# Substitutions in an antibody Fv directed at F1RD40

The site on the target, UniProt entry F1RD40, posed a problem of mixed charge. Lysines and an arginine lay among aspartates and glutamates, so a side chain attracted to one residue risked repulsion from its neighbor.

Target sequence: FNISVQSGYEAISQELCVVTCLKDLTSVVDIKTSSRPAMIGSLTDGSTETFWESGDEDKNKTKSITISCVKGINASYVSVHVDNSRDIGNKVTSMIFLCGKAVEDLCRIKQIDLDSRHMGWVTSELPGGDHHVIKIELKGPENTLRVRQVKVLGWKEGESIKIAGQISASVAQQKNCEA

Starting design: VH: QVQLVQSGAEVKKPGASVKVSCKASGYTFTDYDINWVRQATGQGLEWMGWMNPYSGDTYYAQKFQGRVTMTRNTSISTAYMELSSLRSEDTAVYYCARERWDYNYFDYWGQGTTVTVSS VL: QSVLTQPPSVSAAPGQKVTISCSGSSSNIGDNYVSWYQQLPGTAPKLLIYDNNKRPSGIPDRFSGSKSGTSATLGITGLQTGDEADYYCGTWDSSLSAGYVFGGGTKLTVL

All structures and outcomes were computed predictions, and none was tested experimentally. H: and L: mark the binder's heavy and light chains, target residues have no prefix, and numbering is sequential along each chain. Each variant was built on the best design so far, the incumbent.

## Variant 1

Glycine was put in place of H:Arg100, which lay against Val103 and hydrogen-bonded through its backbone to Lys61, and histidine in place of H:Tyr105, which had no steady contact. The variant was predicted to bind better and became the incumbent.

Neither new residue engaged the target, but H:Asp102 gained a salt bridge and a backbone hydrogen bond with Lys32. Glycine's flexibility may have let CDR-H3 resettle, although neither substitution was tested alone.

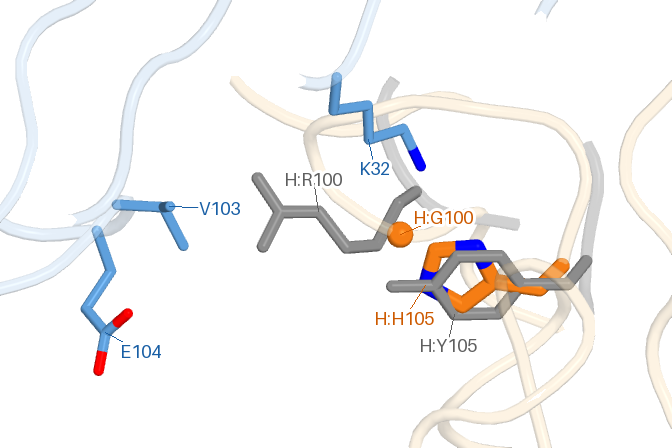
Glycine in place of H:Arg100 and histidine in place of H:Tyr105, with old side chains gray, new ones orange, and target Lys32, Val103 and Glu104 blue. Throughout, dashed lines are the polar contacts of just the one model drawn; the description keeps to bonds found in a majority of the models.

## Variant 2

Three residues without steady contacts changed: serine in place of H:Asp31, tyrosine in place of H:His105 and glutamate in place of L:Ser97. The computed effect on binding was unfavorable.

H:Tyr105 only grazed Lys32. The cost may have been indirect, since H:Asp102 lost its backbone bond to Lys32 and L:Asn32 left Glu57.

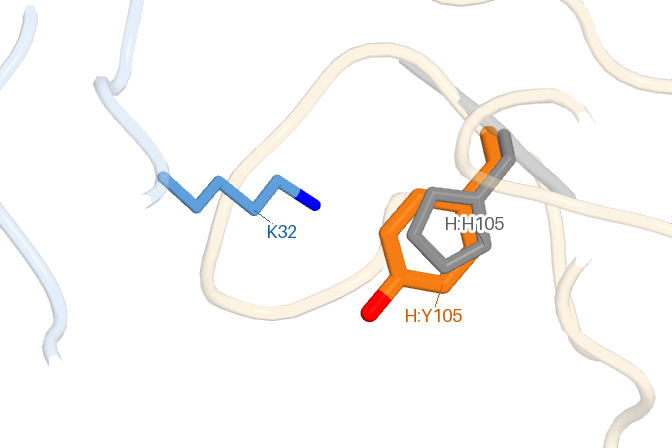
Tyrosine in place of H:His105, with Lys32.

## Variant 3

Serine went in place of H:Asn104, which hydrogen-bonded to Glu57, and tyrosine in place of both H:His105 and L:Asp31, the latter lightly touching Arg36, Pro37 and Ala38. The predicted verdict was a severely impaired binder.

No reliable complex emerged. Serine may have been too short to replace the amide, but its effect was not isolated.

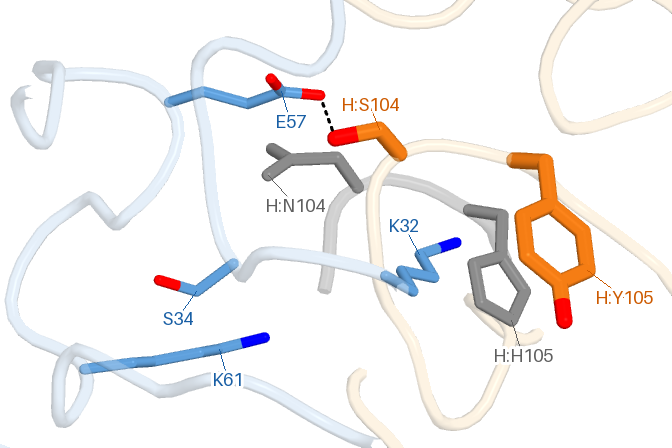
Serine in place of H:Asn104 and tyrosine in place of H:His105, with Lys32, Glu57 and Lys61.

## Variant 4

Tyrosine went in place of both H:His105 and H:Trp101, which rested on Val103. Tryptophan went in place of H:Tyr103, which lay against Ser34 and Lys61 and hydrogen-bonded to the Thr62 backbone. With these present, the binder's hold was expected to loosen.

H:Tyr101 kept the Val103 contact, but H:Trp103 merely brushed Lys32 and Lys61, suggesting that the larger ring fitted poorly.

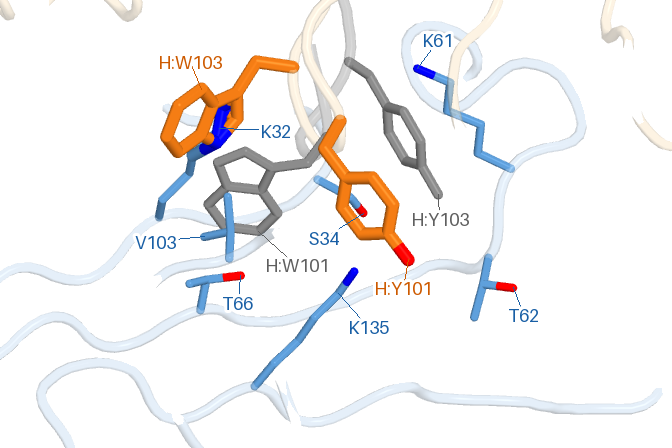
Tryptophan in place of H:Tyr103 and tyrosine in place of H:Trp101, with Ser34, Lys61, Thr62 and Val103.

## Variant 5

Phenylalanine in place of H:Tyr103, the partner of Thr62, accompanied tyrosine in place of H:His105. Relative to the incumbent, modelled affinity fell.

Phenylalanine preserved the packing against Ser34 and Lys61 but, lacking a hydroxyl, lost the Thr62 bond. That loss or the added bulk at H:105 could have been responsible.

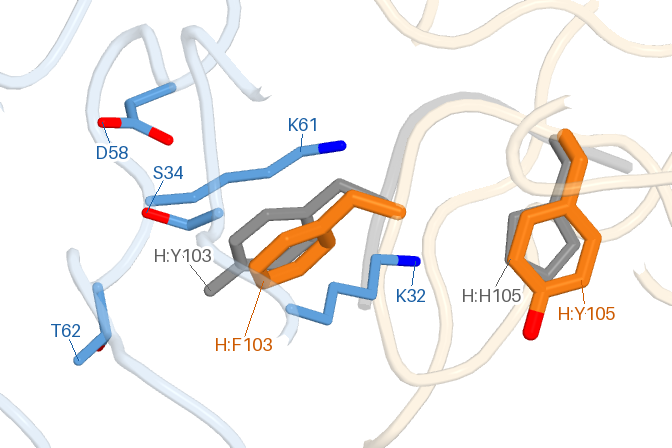
Phenylalanine in place of H:Tyr103 and tyrosine in place of H:His105, with Ser34, Lys61 and Thr62.

## Variant 6

Lysine went in place of L:Asn32, which rested against Glu57, again with tyrosine in place of H:His105. The pair was predicted to leave the Fv better able to bind and was carried forward.

L:Lys32 formed salt bridges with Asp56 and Glu57. It also approached the like-charged Arg36, which gained a bridge to L:Asp31. These pairings probably outweighed the repulsion, whereas H:Tyr105 only skimmed target Lys32.

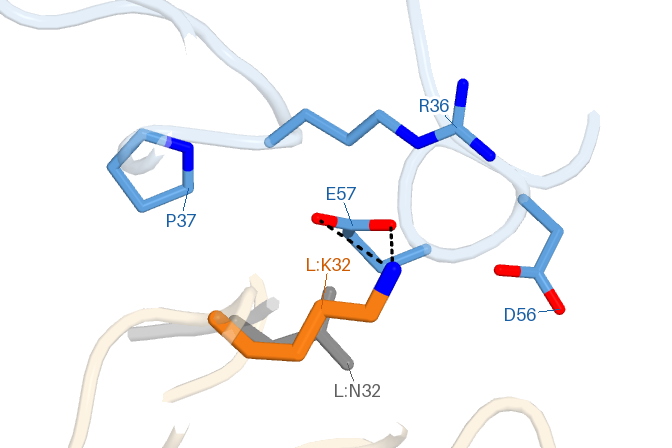
Lysine in place of L:Asn32, with Arg36, Asp56 and Glu57.

## Variant 7

Tryptophan went in place of H:Tyr59, which had no steady contact, and asparagine in place of the salt-bridging L:Lys32. The prediction for binding was unfavorable.

Tryptophan found no partner. The bridges from CDR-L1 to Asp56, Glu57 and Arg36 disappeared, which plausibly explained the decline.

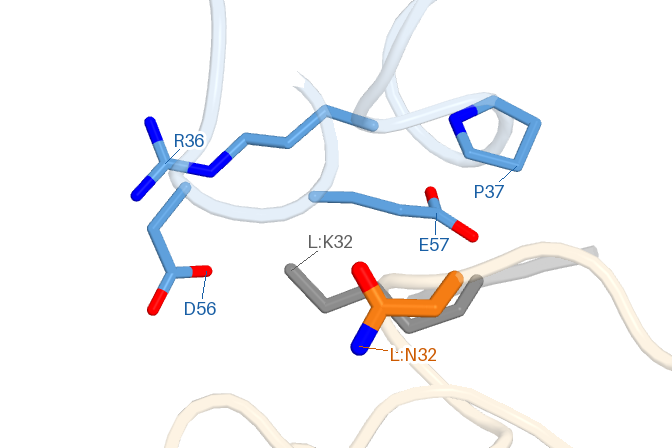
Asparagine in place of L:Lys32, with Arg36, Asp56 and Glu57.

## Variant 8

Tyrosine went in place of H:Asp57, which hydrogen-bonded to Asn60, threonine in place of L:Ala98, which grazed Asp56, and asparagine in place of L:Lys32. The computed verdict was an impaired binder.

Tyrosine and threonine made only marginal contacts, apparently too little to offset the lost Asn60 bond and CDR-L1 salt bridges.

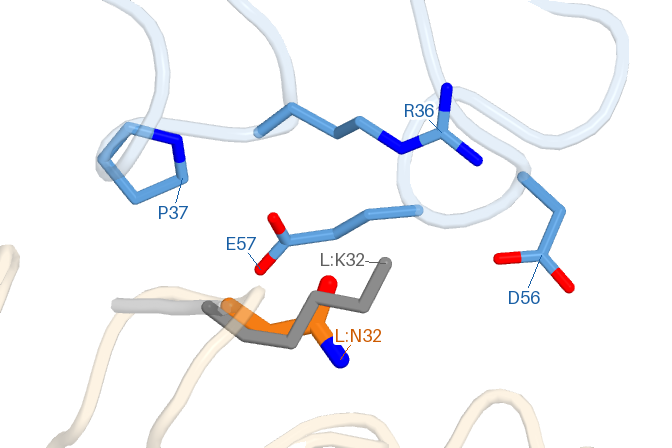
Asparagine in place of L:Lys32, with Asp56 and Glu57.

## Variant 9

This variant carried aspartate in place of the noncontacting H:Tyr54, glutamate in place of L:Gly30, which brushed Ala38, and asparagine in place of L:Lys32. Its hold on the target was expected to weaken.

Neither new acid found a charged partner. The lysine's bridges were lost, as were the contacts of H:Trp50 and H:Glu99 with Lys59, and both losses may have contributed.

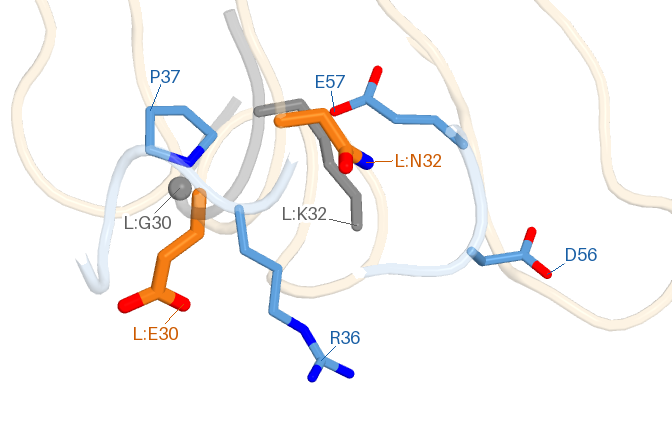
Asparagine in place of L:Lys32 and glutamate in place of L:Gly30, with Arg36, Asp56 and Glu57.

## Variant 10

Glutamine in place of H:Asn104, then bonded to the Glu57 backbone, accompanied asparagine in place of L:Lys32. Compared with the incumbent, predicted affinity dropped sharply.

The Fv could not be placed with confidence. Other variants lacking the lysine had kept a defined complex, so glutamine's extra methylene was the likelier cause.

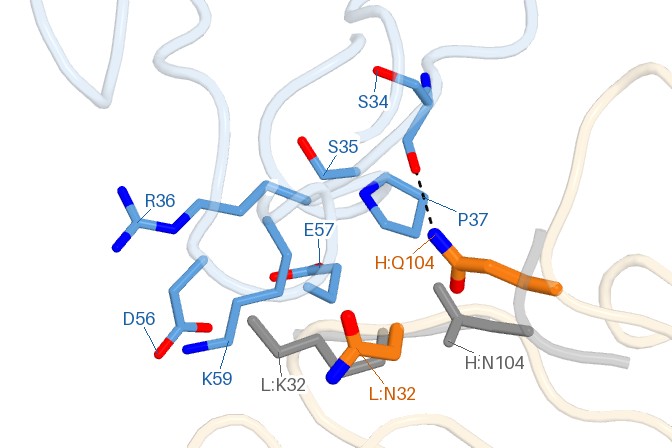
Asparagine in place of L:Lys32 and glutamine in place of H:Asn104, with Asp56, Glu57 and Lys59.

## Variant 11

Alanine went in place of H:Tyr105, which skimmed target Lys32, isoleucine in place of the noncontacting H:Tyr108, and asparagine in place of L:Lys32. The variant was predicted to bind slightly better and became the incumbent.

Neither new heavy-chain residue contacted the target steadily. However, H:Asp102 gained a bridge to Lys135 and H:Asn104 a hydrogen bond to Lys61, while H:Asp33 lost Lys61. A shift in CDR-H3 may have compensated for the missing lysine.

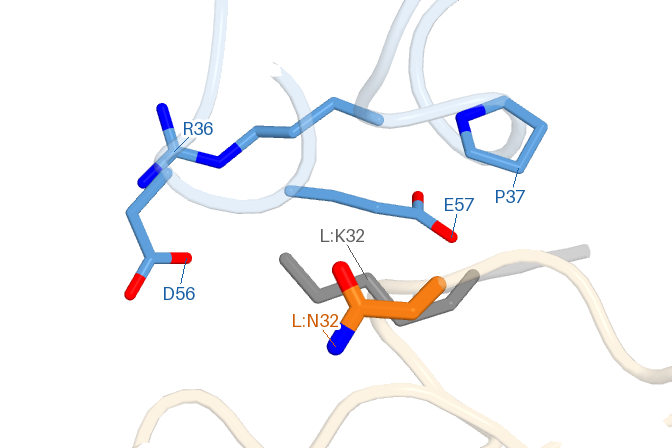
Asparagine in place of L:Lys32, with Arg36, Asp56 and Glu57.

## Variant 12

Phenylalanine went in place of H:Ala105 and tyrosine in place of H:Ile108, neither of which had engaged the target. The modelled effect on binding was unfavorable.

H:Phe105 scarcely reached Lys32. H:Asp33 regained Lys61 as H:Asn104 lost it, suggesting that the rings partly reversed the preceding shift.

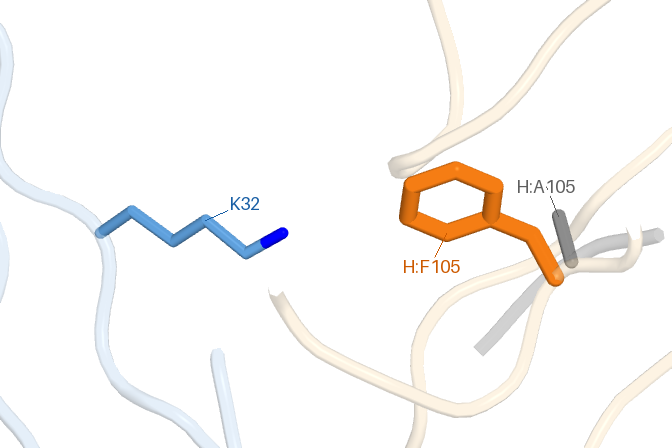
Phenylalanine in place of H:Ala105, with Lys32.

## Variant 13

Tyrosine went in place of both H:Ala105 and H:Ile108, and histidine in place of L:Gly99, all previously without steady contacts. The predicted verdict was a greatly impaired binder.

No dependable binding geometry was obtained. Earlier complexes had accommodated both tyrosines, so CDR-L3 may have needed glycine's small size or backbone freedom.

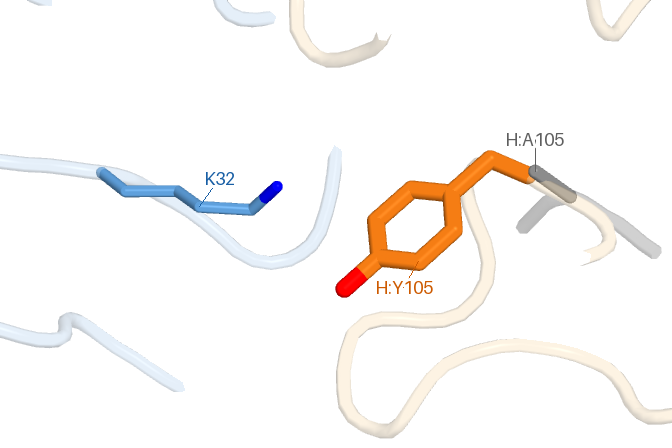
Tyrosine in place of H:Ala105, with Lys32.

## Variant 14

Glutamate in place of the noncontacting H:Ser55 accompanied tyrosine in place of both H:Ala105 and H:Ile108. With all three present, the hold was expected to loosen greatly.

H:Glu55 found no partner. H:Tyr103 gained contacts with Lys32 and Thr33, while H:Trp101 left Glu104 and H:Asp102 lost its backbone bond to Lys32. These changes did not readily explain so large a decline.

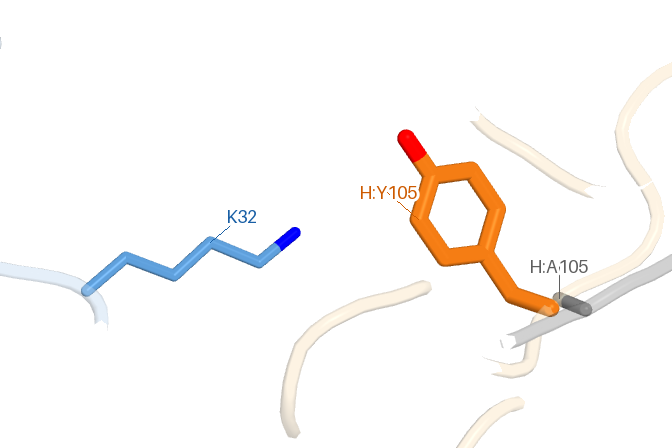
Tyrosine in place of H:Ala105, with Lys32.

## Variant 15

The sole substitution was arginine in place of H:Asp31, which had no steady contact. Predicted affinity was about that of the incumbent, which was retained.

Arginine hydrogen-bonded to the Glu104 backbone. The cost of desolvating and ordering a long side chain may have cancelled the benefit.

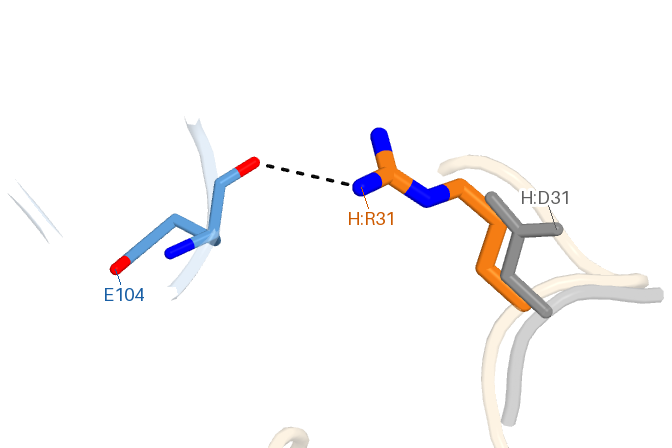
Arginine in place of H:Asp31, with Glu104.

## Variant 16

Lysine went in place of L:Asn32, which lay against Glu57, and valine in place of the noncontacting L:Tyr100. The Fv was predicted to be better able to bind, and both substitutions were kept.

L:Lys32 again bridged Asp56 and Glu57, and H:Tyr59 met Lys59, although H:Glu99 lost Lys59 and H:Asn104 lost Glu57. The lysine's bridges probably helped. Valine made no steady contact, and its share remained unresolved.

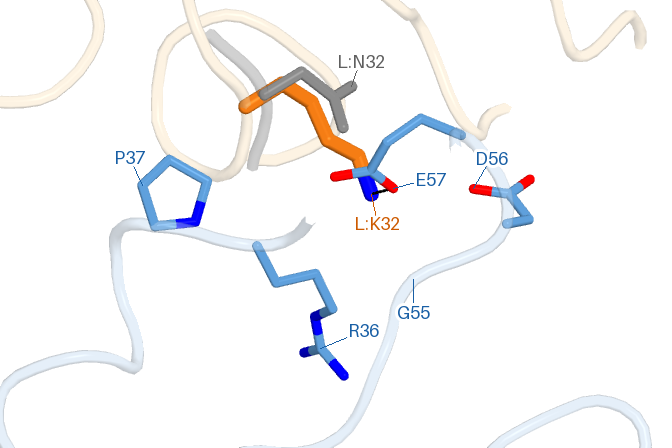
Lysine in place of L:Asn32, with Arg36, Asp56 and Glu57.

## Variant 17

Tyrosine in place of H:Glu99 and glutamate in place of H:Asn104 altered two partners of Lys61, while aspartate went in place of L:Ala98, beside Asp56. The computed effect was strongly unfavorable.

The geometry of the complex was uncertain. Removing a salt bridge, lengthening H:104 and setting an acid near Asp56 could each have contributed.

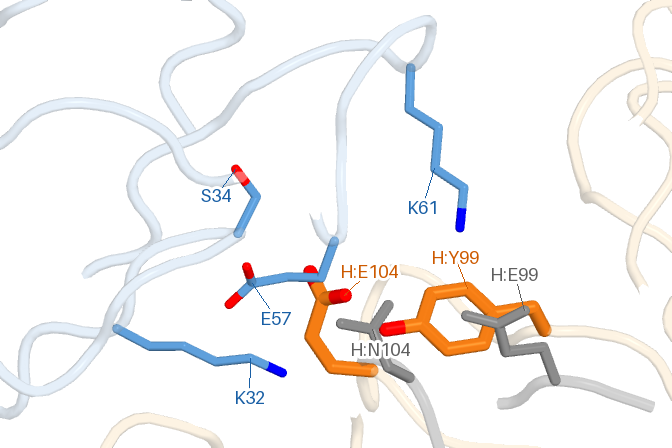
Glutamate in place of H:Asn104 and tyrosine in place of H:Glu99, with Glu57 and Lys61.

## The resulting design and the site's preferences

Variant 16 was the best overall, with a confidently modelled interface and a far better predicted standing than the start. It differed from the start by H:Gly100, H:Ala105, H:Ile108, L:Lys32 and L:Val100.

Final design: VH: QVQLVQSGAEVKKPGASVKVSCKASGYTFTDYDINWVRQATGQGLEWMGWMNPYSGDTYYAQKFQGRVTMTRNTSISTAYMELSSLRSEDTAVYYCAREGWDYNAFDIWGQGTTVTVSS VL: QSVLTQPPSVSAAPGQKVTISCSGSSSNIGDKYVSWYQQLPGTAPKLLIYDNNKRPSGIPDRFSGSKSGTSATLGITGLQTGDEADYYCGTWDSSLSAGVVFGGGTKLTVL

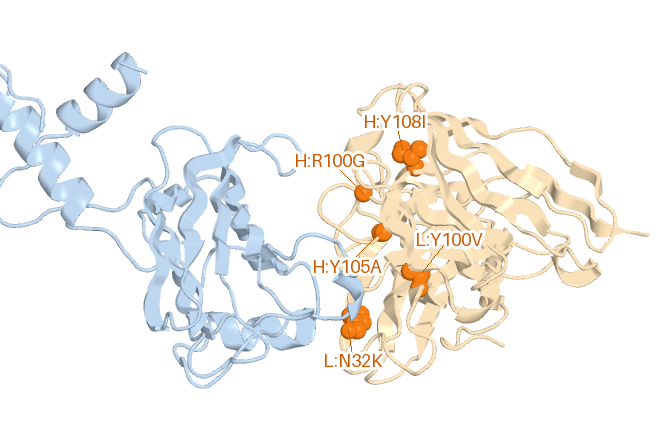
The whole final complex, with the target pale blue, the binder pale orange and side chains differing from the start as orange spheres.

The predictions favored charges matched locally. Acids at H:Glu99, H:Asp102, L:Asp31 and L:Asp51 met Lys61, Lys135, Arg36 and Lys32, respectively, while L:Lys32 paired with Asp56 and Glu57, and L:Lys54 with Asp30. Aromatic rings supplied the packing: H:Trp50 and L:Trp92 along the stretch from Asp56 to Lys61, H:Trp101 on Val103 and Glu104, and L:Tyr33 on Pro37. Short polar side chains added hydrogen bonds, from H:Asn104 to Lys61 and from L:Ser94 to Asp56.

Small residues at H:100 and H:105 were also favored, though only in combination with other changes. The predictions argued most consistently against replacing H:Asn104, since every variant that did so lost a defined complex. With less evidence, they also discouraged replacing H:Tyr103 or H:Glu99, enlarging L:Gly99, or adding acids that had no positive partner.